Side-chain replacements in an antibody Fv against a YlxR domain-containing protein

The target, a YlxR domain-containing protein: MAQKRKIPQRKCIVTNEMRPKKELIRIVRTKEGDVFVDETGKKNGRGAYLSKDREVIDKAEKTGALNRQFNAEIEPAIYEELRQIADGTKHAK

The starting Fv: VH: QITLKESGPTLVKPTQTLTLTCTFSGFSLDTKGMNVSWIRQPPGKALEWLALIGQKDFKDNNPSLKSRLTVTKDTSKNQVVLTMTNMDPVDTATYYCARSDSGEDFDYWGQGTLVTVSS VL: DIQMTQSPSSLSTSVGDRVTITCRASQGIEKFVAWYQQKPGKAPKLLIYEASTLQSGVASRFSGSGSGTDFTFTISSLQPEDVATYFCQQDSLKPYTFGQGTKLEIK

A model of the two together, with the target as the first chain:
Amino acid sequence: MAQKRKIPQRKCIVTNEMRPKKELIRIVRTKEGDVFVDETGKKNGRGAYLSKDREVIDKAEKTGALNRQFNAEIEPAIYEELRQIADGTKHAK
Amino acid sequence: QITLKESGPTLVKPTQTLTLTCTFSGFSLDTKGMNVSWIRQPPGKALEWLALIGQKDFKDNNPSLKSRLTVTKDTSKNQVVLTMTNMDPVDTATYYCARSDSGEDFDYWGQGTLVTVSS
Amino acid sequence: DIQMTQSPSSLSTSVGDRVTITCRASQGIEKFVAWYQQKPGKAPKLLIYEASTLQSGVASRFSGSGSGTDFTFTISSLQPEDVATYFCQQDSLKPYTFGQGTKLEIK
């Protein structure tokens, strides 16, 4: 039997559970200090991961999990974008 | 020129509260991405990150110590203050303040101050 | 918390030798490792960040590599002034954590 390729996993910073990267949304902070949602996984910078789950995103906003992880204020528009991705309503860019 | 310097008591008794001040120059905590952290090193042991403070009201503590740690700043004086309650001999360490600039690596450090907790 | 396990704990070698120190993270941290040099009675000095990027003003004999969980720090040709303790640090997830250090001596 051929051994399957190991699927990359990352920790969701809210749940602290390891999950396959495809089940997570990457948020990136650039060297300039700007924070973006990174749908491609290719943006340069330090990444943090959240489950594609509205409850997780709401908890991240309420608890400031991204603020702590990035040492920065997080613009509300970031959370709106994350919710759209979790709900499956974000259009491709 | 970027410099940081720790000041405060070098000897405290068990149960007392430690207050350390980090005075820095050559940068501002109002700069985007700029943070100052407190980091300690018990004699002969690994470094331990304690807390940080950044622009506006952003601050965070190591969860293992969060009930004991308070970090504040005075931006007009370029100072960061660490308060650590209920000191114990196990807290004997050299205490450093260090900055990070848009990263989580620490590029400038103070010289450190040894704090001994003993009766 | 992410554990950073450093190997070896101490190392004694000769001037001019290649030195290799490793760190292993208890979970994937991409490239978010920094390496520090600490001499007795002094604060740590940042040498390398993001696994392989040399800090400004640091000698080119220092280098780093790795990604994921396994990271390597190298001194290509040991100099007398390199006697120190070397630490890795992960800066991927809070709390930031450090390796226990590798004490480097010249025999």

The site was rich in basic residues. It combined strands carrying target Lys11, Arg29, Gly33, Asp34 and Arg46 with a helix carrying Arg68 and Gln69, followed by Asn71 in a loop. In the starting design, CDR-H3 met Arg29 and Arg46, while CDR-H2 and CDR-L3 converged on Arg68 and Asn71.

All structures here were generated by a model, and the effects on binding were predicted from them rather than measured. Antibody residues are marked VH or VL and numbered sequentially along each chain.

The first design carried VH Asn35Glu, in CDR-H1, and was predicted to bind far worse than the starting Fv, which remained the working design. The asparagine had only grazed target Asn71. The variant could not be placed reliably on the target, so contacts do not explain the loss, though a charge may be hard to accommodate so near the VH–VL junction.

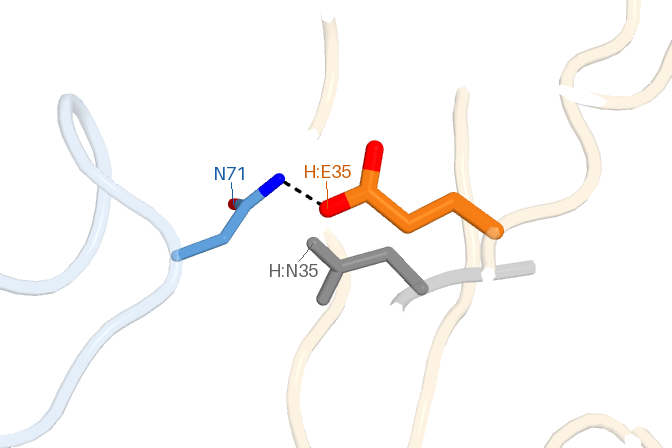
VH Asn35Glu beside target Asn71, with the old side chain in gray, the new one in orange and the target in blue. Throughout, dashed lines are the polar contacts of just the one model drawn; a bond that most other predictions lack is treated as absent in the text.

For VH Gly103His, in CDR-H3, the computed result was a gain in binding over the working design. The glycine had made no consistent contact, whereas the histidine hydrogen-bonded through its backbone to target Arg46, and neighboring VH Glu104 now packed against target Arg29. Replacing a flexible glycine may have steadied the loop in a useful shape. The replacement was carried forward.

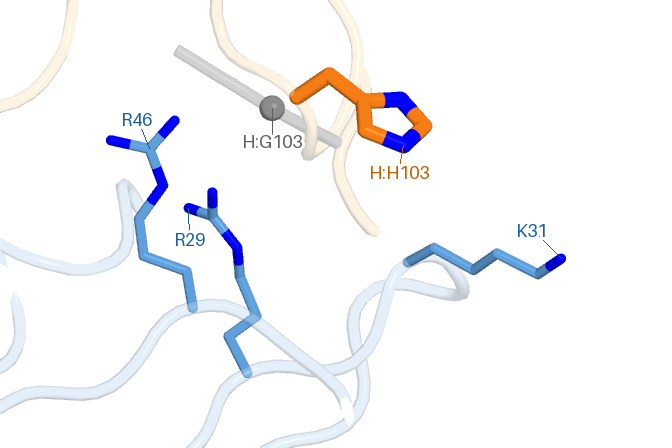
VH Gly103His with target Arg29, Lys31 and Arg46.

VH Lys32Asp, in CDR-H1, brought a steep decline in predicted affinity from the working design. The lysine had rested against target Gly33 and Asp34 and formed a salt bridge with the latter. No dependable complex emerged for the variant, but a short acidic side chain would presumably lose that reach and repel Asp34.

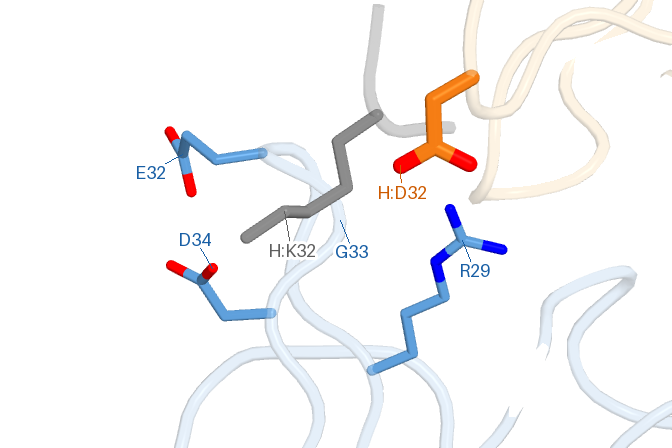
VH Lys32Asp with target Arg29, Glu32, Gly33 and Asp34.

With VL Tyr96Met in CDR-L3, the Fv was expected to bind far worse than the working design. The tyrosine had hydrogen-bonded to target Asn71. Methionine offers neither a hydroxyl nor a rigid ring, which could account for the loss, although the variant's binding geometry was too uncertain to inspect.

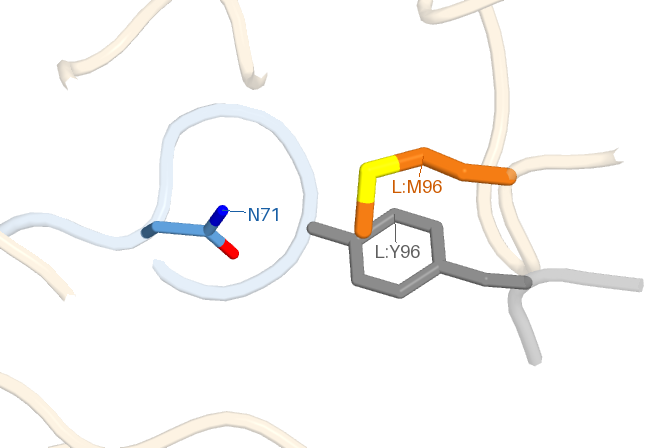
VL Tyr96Met beside target Asn71.

Taking the working design as the baseline, VL Lys94Ile, also in CDR-L3, sharply lowered predicted affinity. The lysine had hydrogen-bonded to the backbone of target Arg68 and to Asn71, where the helix gives way to a loop. An isoleucine side chain cannot donate such bonds. That is a plausible cause, but there was no trustworthy model of the new complex to check it against.

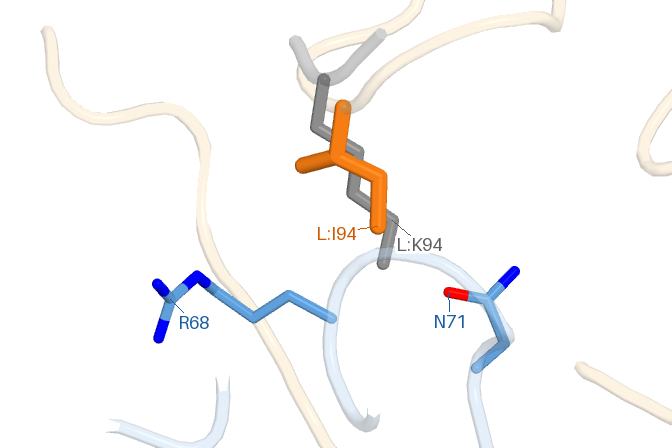
VL Lys94Ile, superimposed on the earlier design's pose, with target Arg68 and Asn71.

According to the prediction, the CDR-H3 variant VH Glu104Gln bound about as well as the working design. The glutamate had formed salt bridges with target Arg29 and Arg46. Glutamine gave these up but still lay against both arginines and hydrogen-bonded to target Asn71, while VH Ser102 gained a bond to the backbone of target Lys31. Either the new bonds compensated or the charge mattered less than the packing. The glutamate was retained.

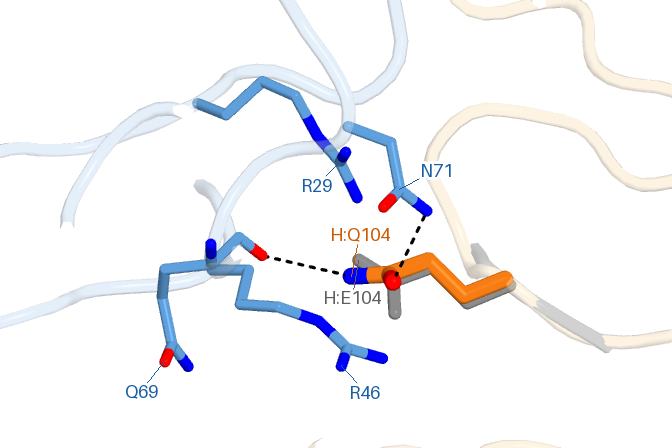
VH Glu104Gln with target Arg29, Arg46, Gln69 and Asn71.

For VL Tyr96Trp, the result was a large loss of predicted binding relative to the working design. Tryptophan packed against target Asn71 without making the tyrosine's hydrogen bond. VH Glu104 also traded its salt bridge with target Arg46 for a hydrogen bond to Asn71. An aromatic ring alone was apparently not enough, and the larger one may have disturbed its neighbors.

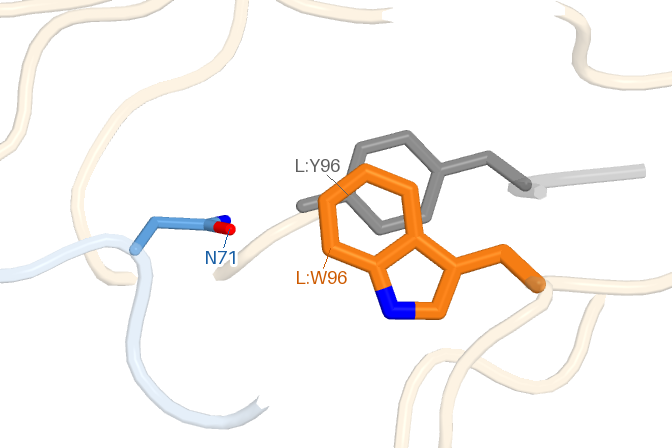
VL Tyr96Trp beside target Asn71.

VH Phe58Ile, in CDR-H2, gave an improvement in computed affinity over the working design. Phenylalanine had lain against target Asn67 and Asn71, while isoleucine sat against Asn71 and Ala72. Elsewhere, VL Glu50 gained a salt bridge with target Lys31, VL Leu93 packed against target Lys11, and the VL Lys94 backbone bonded to target Gln69, although CDR-H3 lost some packing on target Arg29 and Lys31. The smaller side chain may have let the Fv settle with VL better engaged. This became the working design.

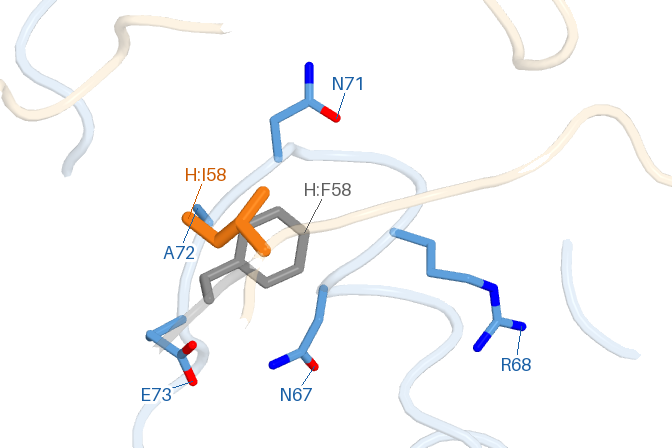
VH Phe58Ile with target Asn67, Arg68, Asn71, Ala72 and Glu73.

Once VL Glu30Tyr was made in CDR-L1, the Fv was predicted to bind much more weakly than the working design. The glutamate had only skimmed target Arg26, Gly45 and Gly47, and the tyrosine found no lasting partner. Such light contacts hardly explain so large a drop. Attraction between the acid and this basic surface, which needs no direct contact, may have been what was lost.

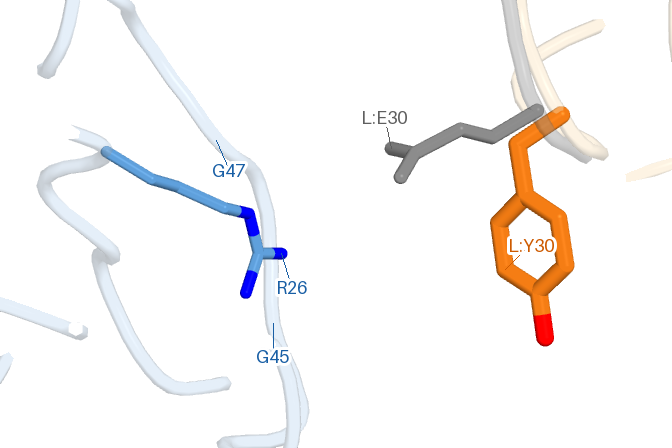
VL Glu30Tyr with target Arg26, Gly45 and Gly47.

Against the working design, VH Asp60Tyr in CDR-H2 lowered modelled affinity. The aspartate had packed against target Arg68 and formed a salt bridge with it. Tyrosine lay along target Asn67 and Arg68 and hydrogen-bonded to their backbone, but the VL Lys94 backbone lost its bond to target Gln69. The new contacts seemingly did not make up for removing a compact acid beside the arginine.

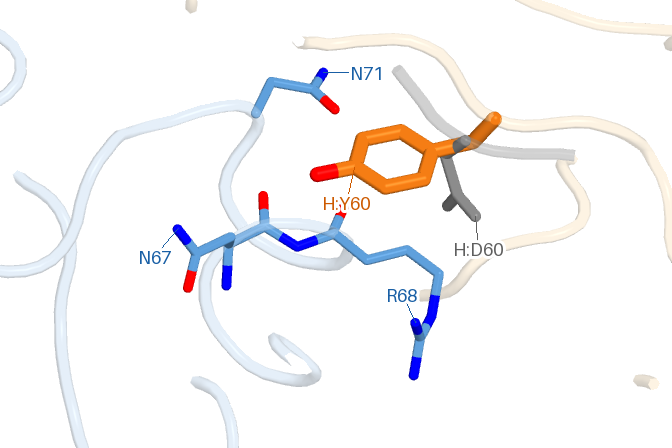
VH Asp60Tyr with target Asn67, Arg68 and Asn71.

The VL Leu93Val design, altered in CDR-L3, was predicted to bind worse than the working design. Leucine had reached target Lys11, whereas valine merely brushed target Gln69. The salt bridge from VH Asp60 to target Arg68 and the backbone bond from VL Lys94 to Gln69 also disappeared. Valine was probably too short to reach the lysine, and its branching near the backbone may have shifted the loop.

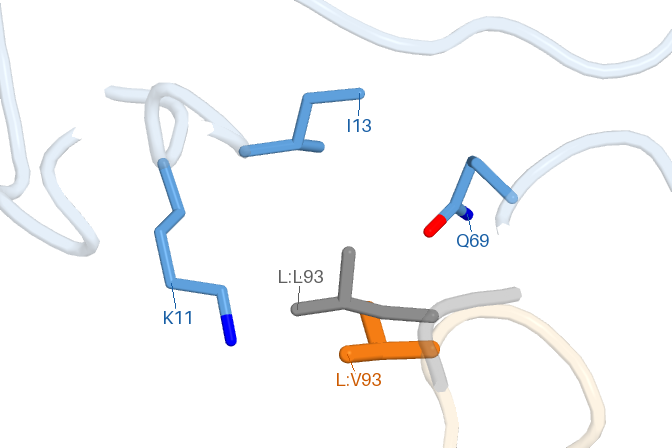
VL Leu93Val with target Lys11, Ile13 and Gln69.

For VL Tyr96Asn, computed binding fell far below that of the working design. Although asparagine can form hydrogen bonds, it kept no stable contact with target Asn71 or any other target residue. CDR-H3 rearranged its contacts, and salt bridges were lost between VH Asp60 and target Arg68 and between VH Glu104 and target Arg29. Together with the methionine and tryptophan designs, this suggested that the position needed a polar group held at tyrosine's particular reach.

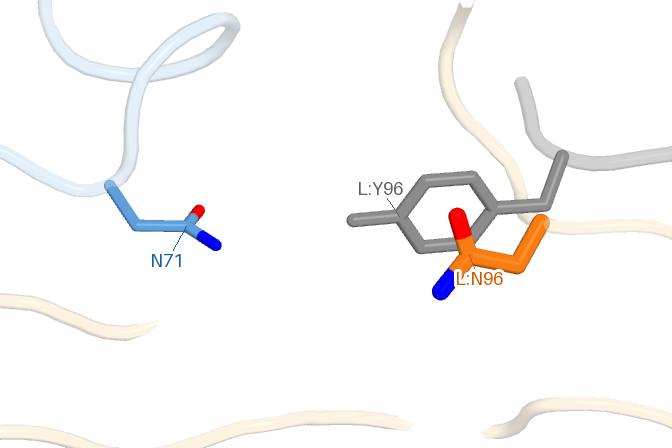
VL Tyr96Asn beside target Asn71.

VH Gly33Leu, in CDR-H1, brought a rise in predicted affinity over the working design. Where glycine had made no persistent contact, leucine packed against target Arg29 and Gly33, and VH Ser102 regained its packing on target Lys31. The leucine probably filled an empty space, since an arginine's hydrocarbon stem and the exposed backbone at a glycine can both accept a nonpolar neighbor. It joined VH His103 and VH Ile58 in the working design.

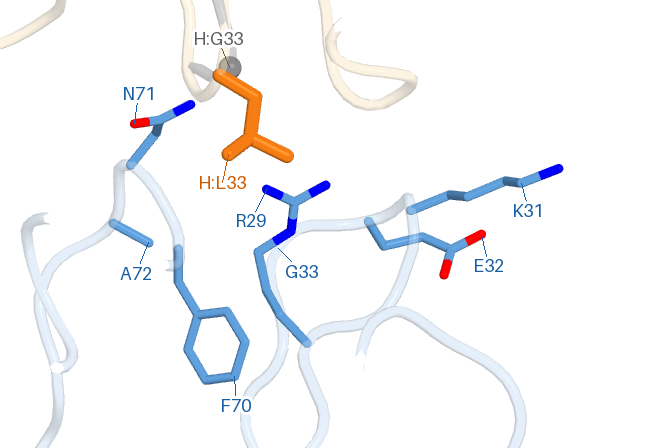
VH Gly33Leu with target Arg29, Gly33 and surrounding residues, including Lys31 and Asn71.

With the reversion VH His103Gly, the Fv was expected to bind worse than the working design. By this stage the histidine rested against target Lys31 as well as making its backbone bond to target Arg46, while glycine scarcely met Arg46. Packing was also lost between VH Ser102 and target Lys31 and between VL Lys94 and target Gln69. The histidine thus appeared to remain useful alongside the later replacements, and it stayed.

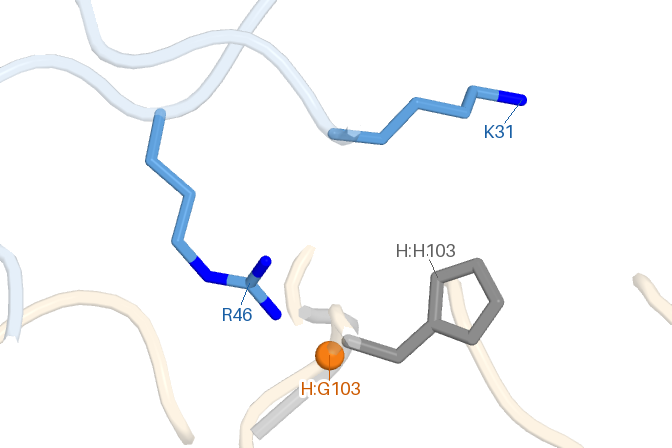
VH His103Gly with target Lys31 and Arg46.

Relative to the working design, VH Asp60Trp reduced predicted affinity. The aspartate had leaned on target Arg68, here without a salt bridge, and tryptophan held no regular contact. Despite some new contacts elsewhere, the losses included VH Ile58 packing on target Ala72 and the VL Tyr96 hydrogen bond to target Asn71. As with tyrosine, either added bulk or the missing charge could have been responsible.

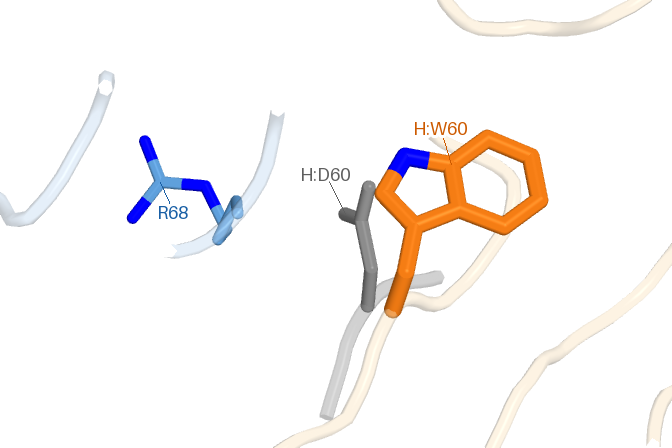
VH Asp60Trp beside target Arg68.

In the prediction, the VL Lys94Thr design bound far worse than the working design. Threonine kept the backbone bond to target Gln69 and added a side-chain bond to it, but lost the lysine's bonds to the target Arg68 backbone and Asn71. Packing of VH Leu52 on target Asn71 and of VL Leu93 on target Lys11 went too. Since isoleucine had also fared badly, lysine's length and terminal amine seemed to be what counted.

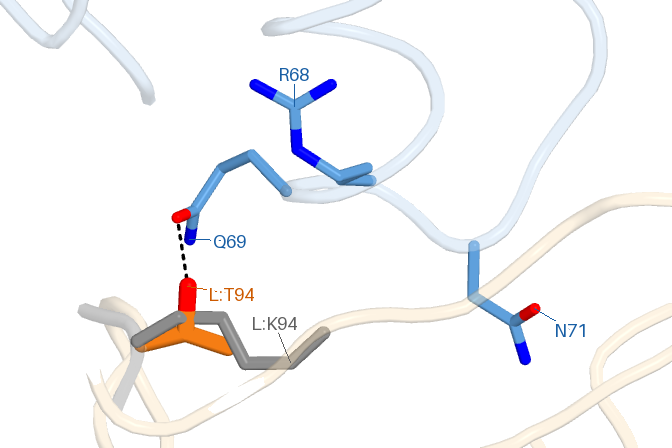
VL Lys94Thr with target Arg68, Gln69 and Asn71.

For VH Leu33Val, the modelled result was a large loss of binding compared with the working design. Leucine's packing on target Arg29 and Gly33 gave way to glancing contact with target Lys31, Glu32 and Gly33. VH Lys32 regained its salt bridge with target Asp34, but VL Lys94 lost its hold on target Gln69. Being hydrophobic apparently did not suffice without the length to span the gap.

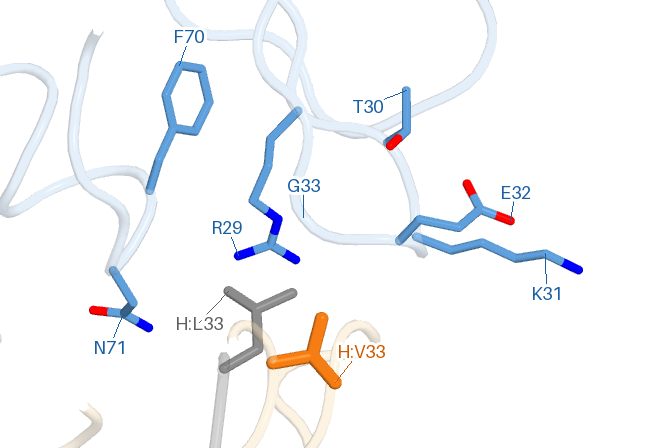
VH Leu33Val with target Arg29 through Gly33, Phe70 and Asn71.

VH Ser102Gln, in CDR-H3, left predicted affinity about level with the working design. Glutamine preserved the backbone bond to target Arg29 and the packing on target Lys31, while dropping the serine's bonds to target Arg46 and the Lys31 backbone. The preserved contacts may have been the more important ones. The working design kept its serine.

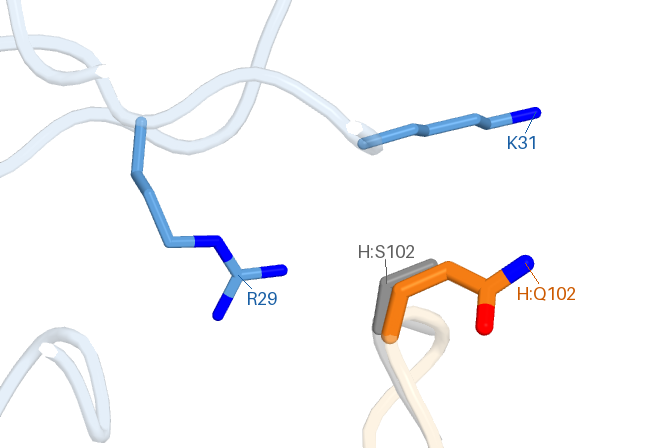
VH Ser102Gln with target Arg29 and Lys31.

The best design overall combined VH Gly33Leu, VH Phe58Ile and VH Gly103His. It was predicted to bind far better than the starting Fv, and its interface was modelled with confidence.

Its sequence: VH: QITLKESGPTLVKPTQTLTLTCTFSGFSLDTKLMNVSWIRQPPGKALEWLALIGQKDIKDNNPSLKSRLTVTKDTSKNQVVLTMTNMDPVDTATYYCARSDSHEDFDYWGQGTLVTVSS VL: DIQMTQSPSSLSTSVGDRVTITCRASQGIEKFVAWYQQKPGKAPKLLIYEASTLQSGVASRFSGSGSGTDFTFTISSLQPEDVATYFCQQDSLKPYTFGQGTKLEIK

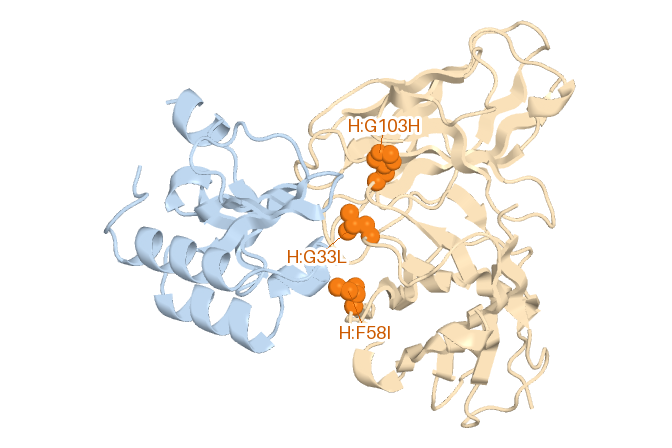
The whole final complex, with the target in pale blue, the Fv in pale orange and the side chains that differ from the start as orange spheres.

For this target, the predictions favored precise polar contacts from CDR-L3 to the stretch from target Arg68 to Asn71. That meant a long hydrogen-bond donor at VL Lys94 and a ring-mounted hydroxyl at VL Tyr96, and every replacement tried at either carried a large predicted cost. They also favored well-sized aliphatic side chains: VH Leu33 against target Arg29 and Gly33, VH Ile58 against target Asn71 and Ala72, and VL Leu93 against target Lys11. In CDR-H3, VH His103 was preferred to glycine beside target Lys31 and Arg46, while VH Ser102 and VH Glu104 each tolerated glutamine.

The favored charges followed the local surface, with acids at VL Glu30 and VH Asp60 near target Arg26 and Arg68, respectively, but a base at VH Lys32 near target Asp34. On these predictions, the things to avoid were reversing that lysine's charge, exchanging those acids for large aromatics, shortening either leucine to valine, and giving up the CDR-L3 hydrogen bonds to target Asn71.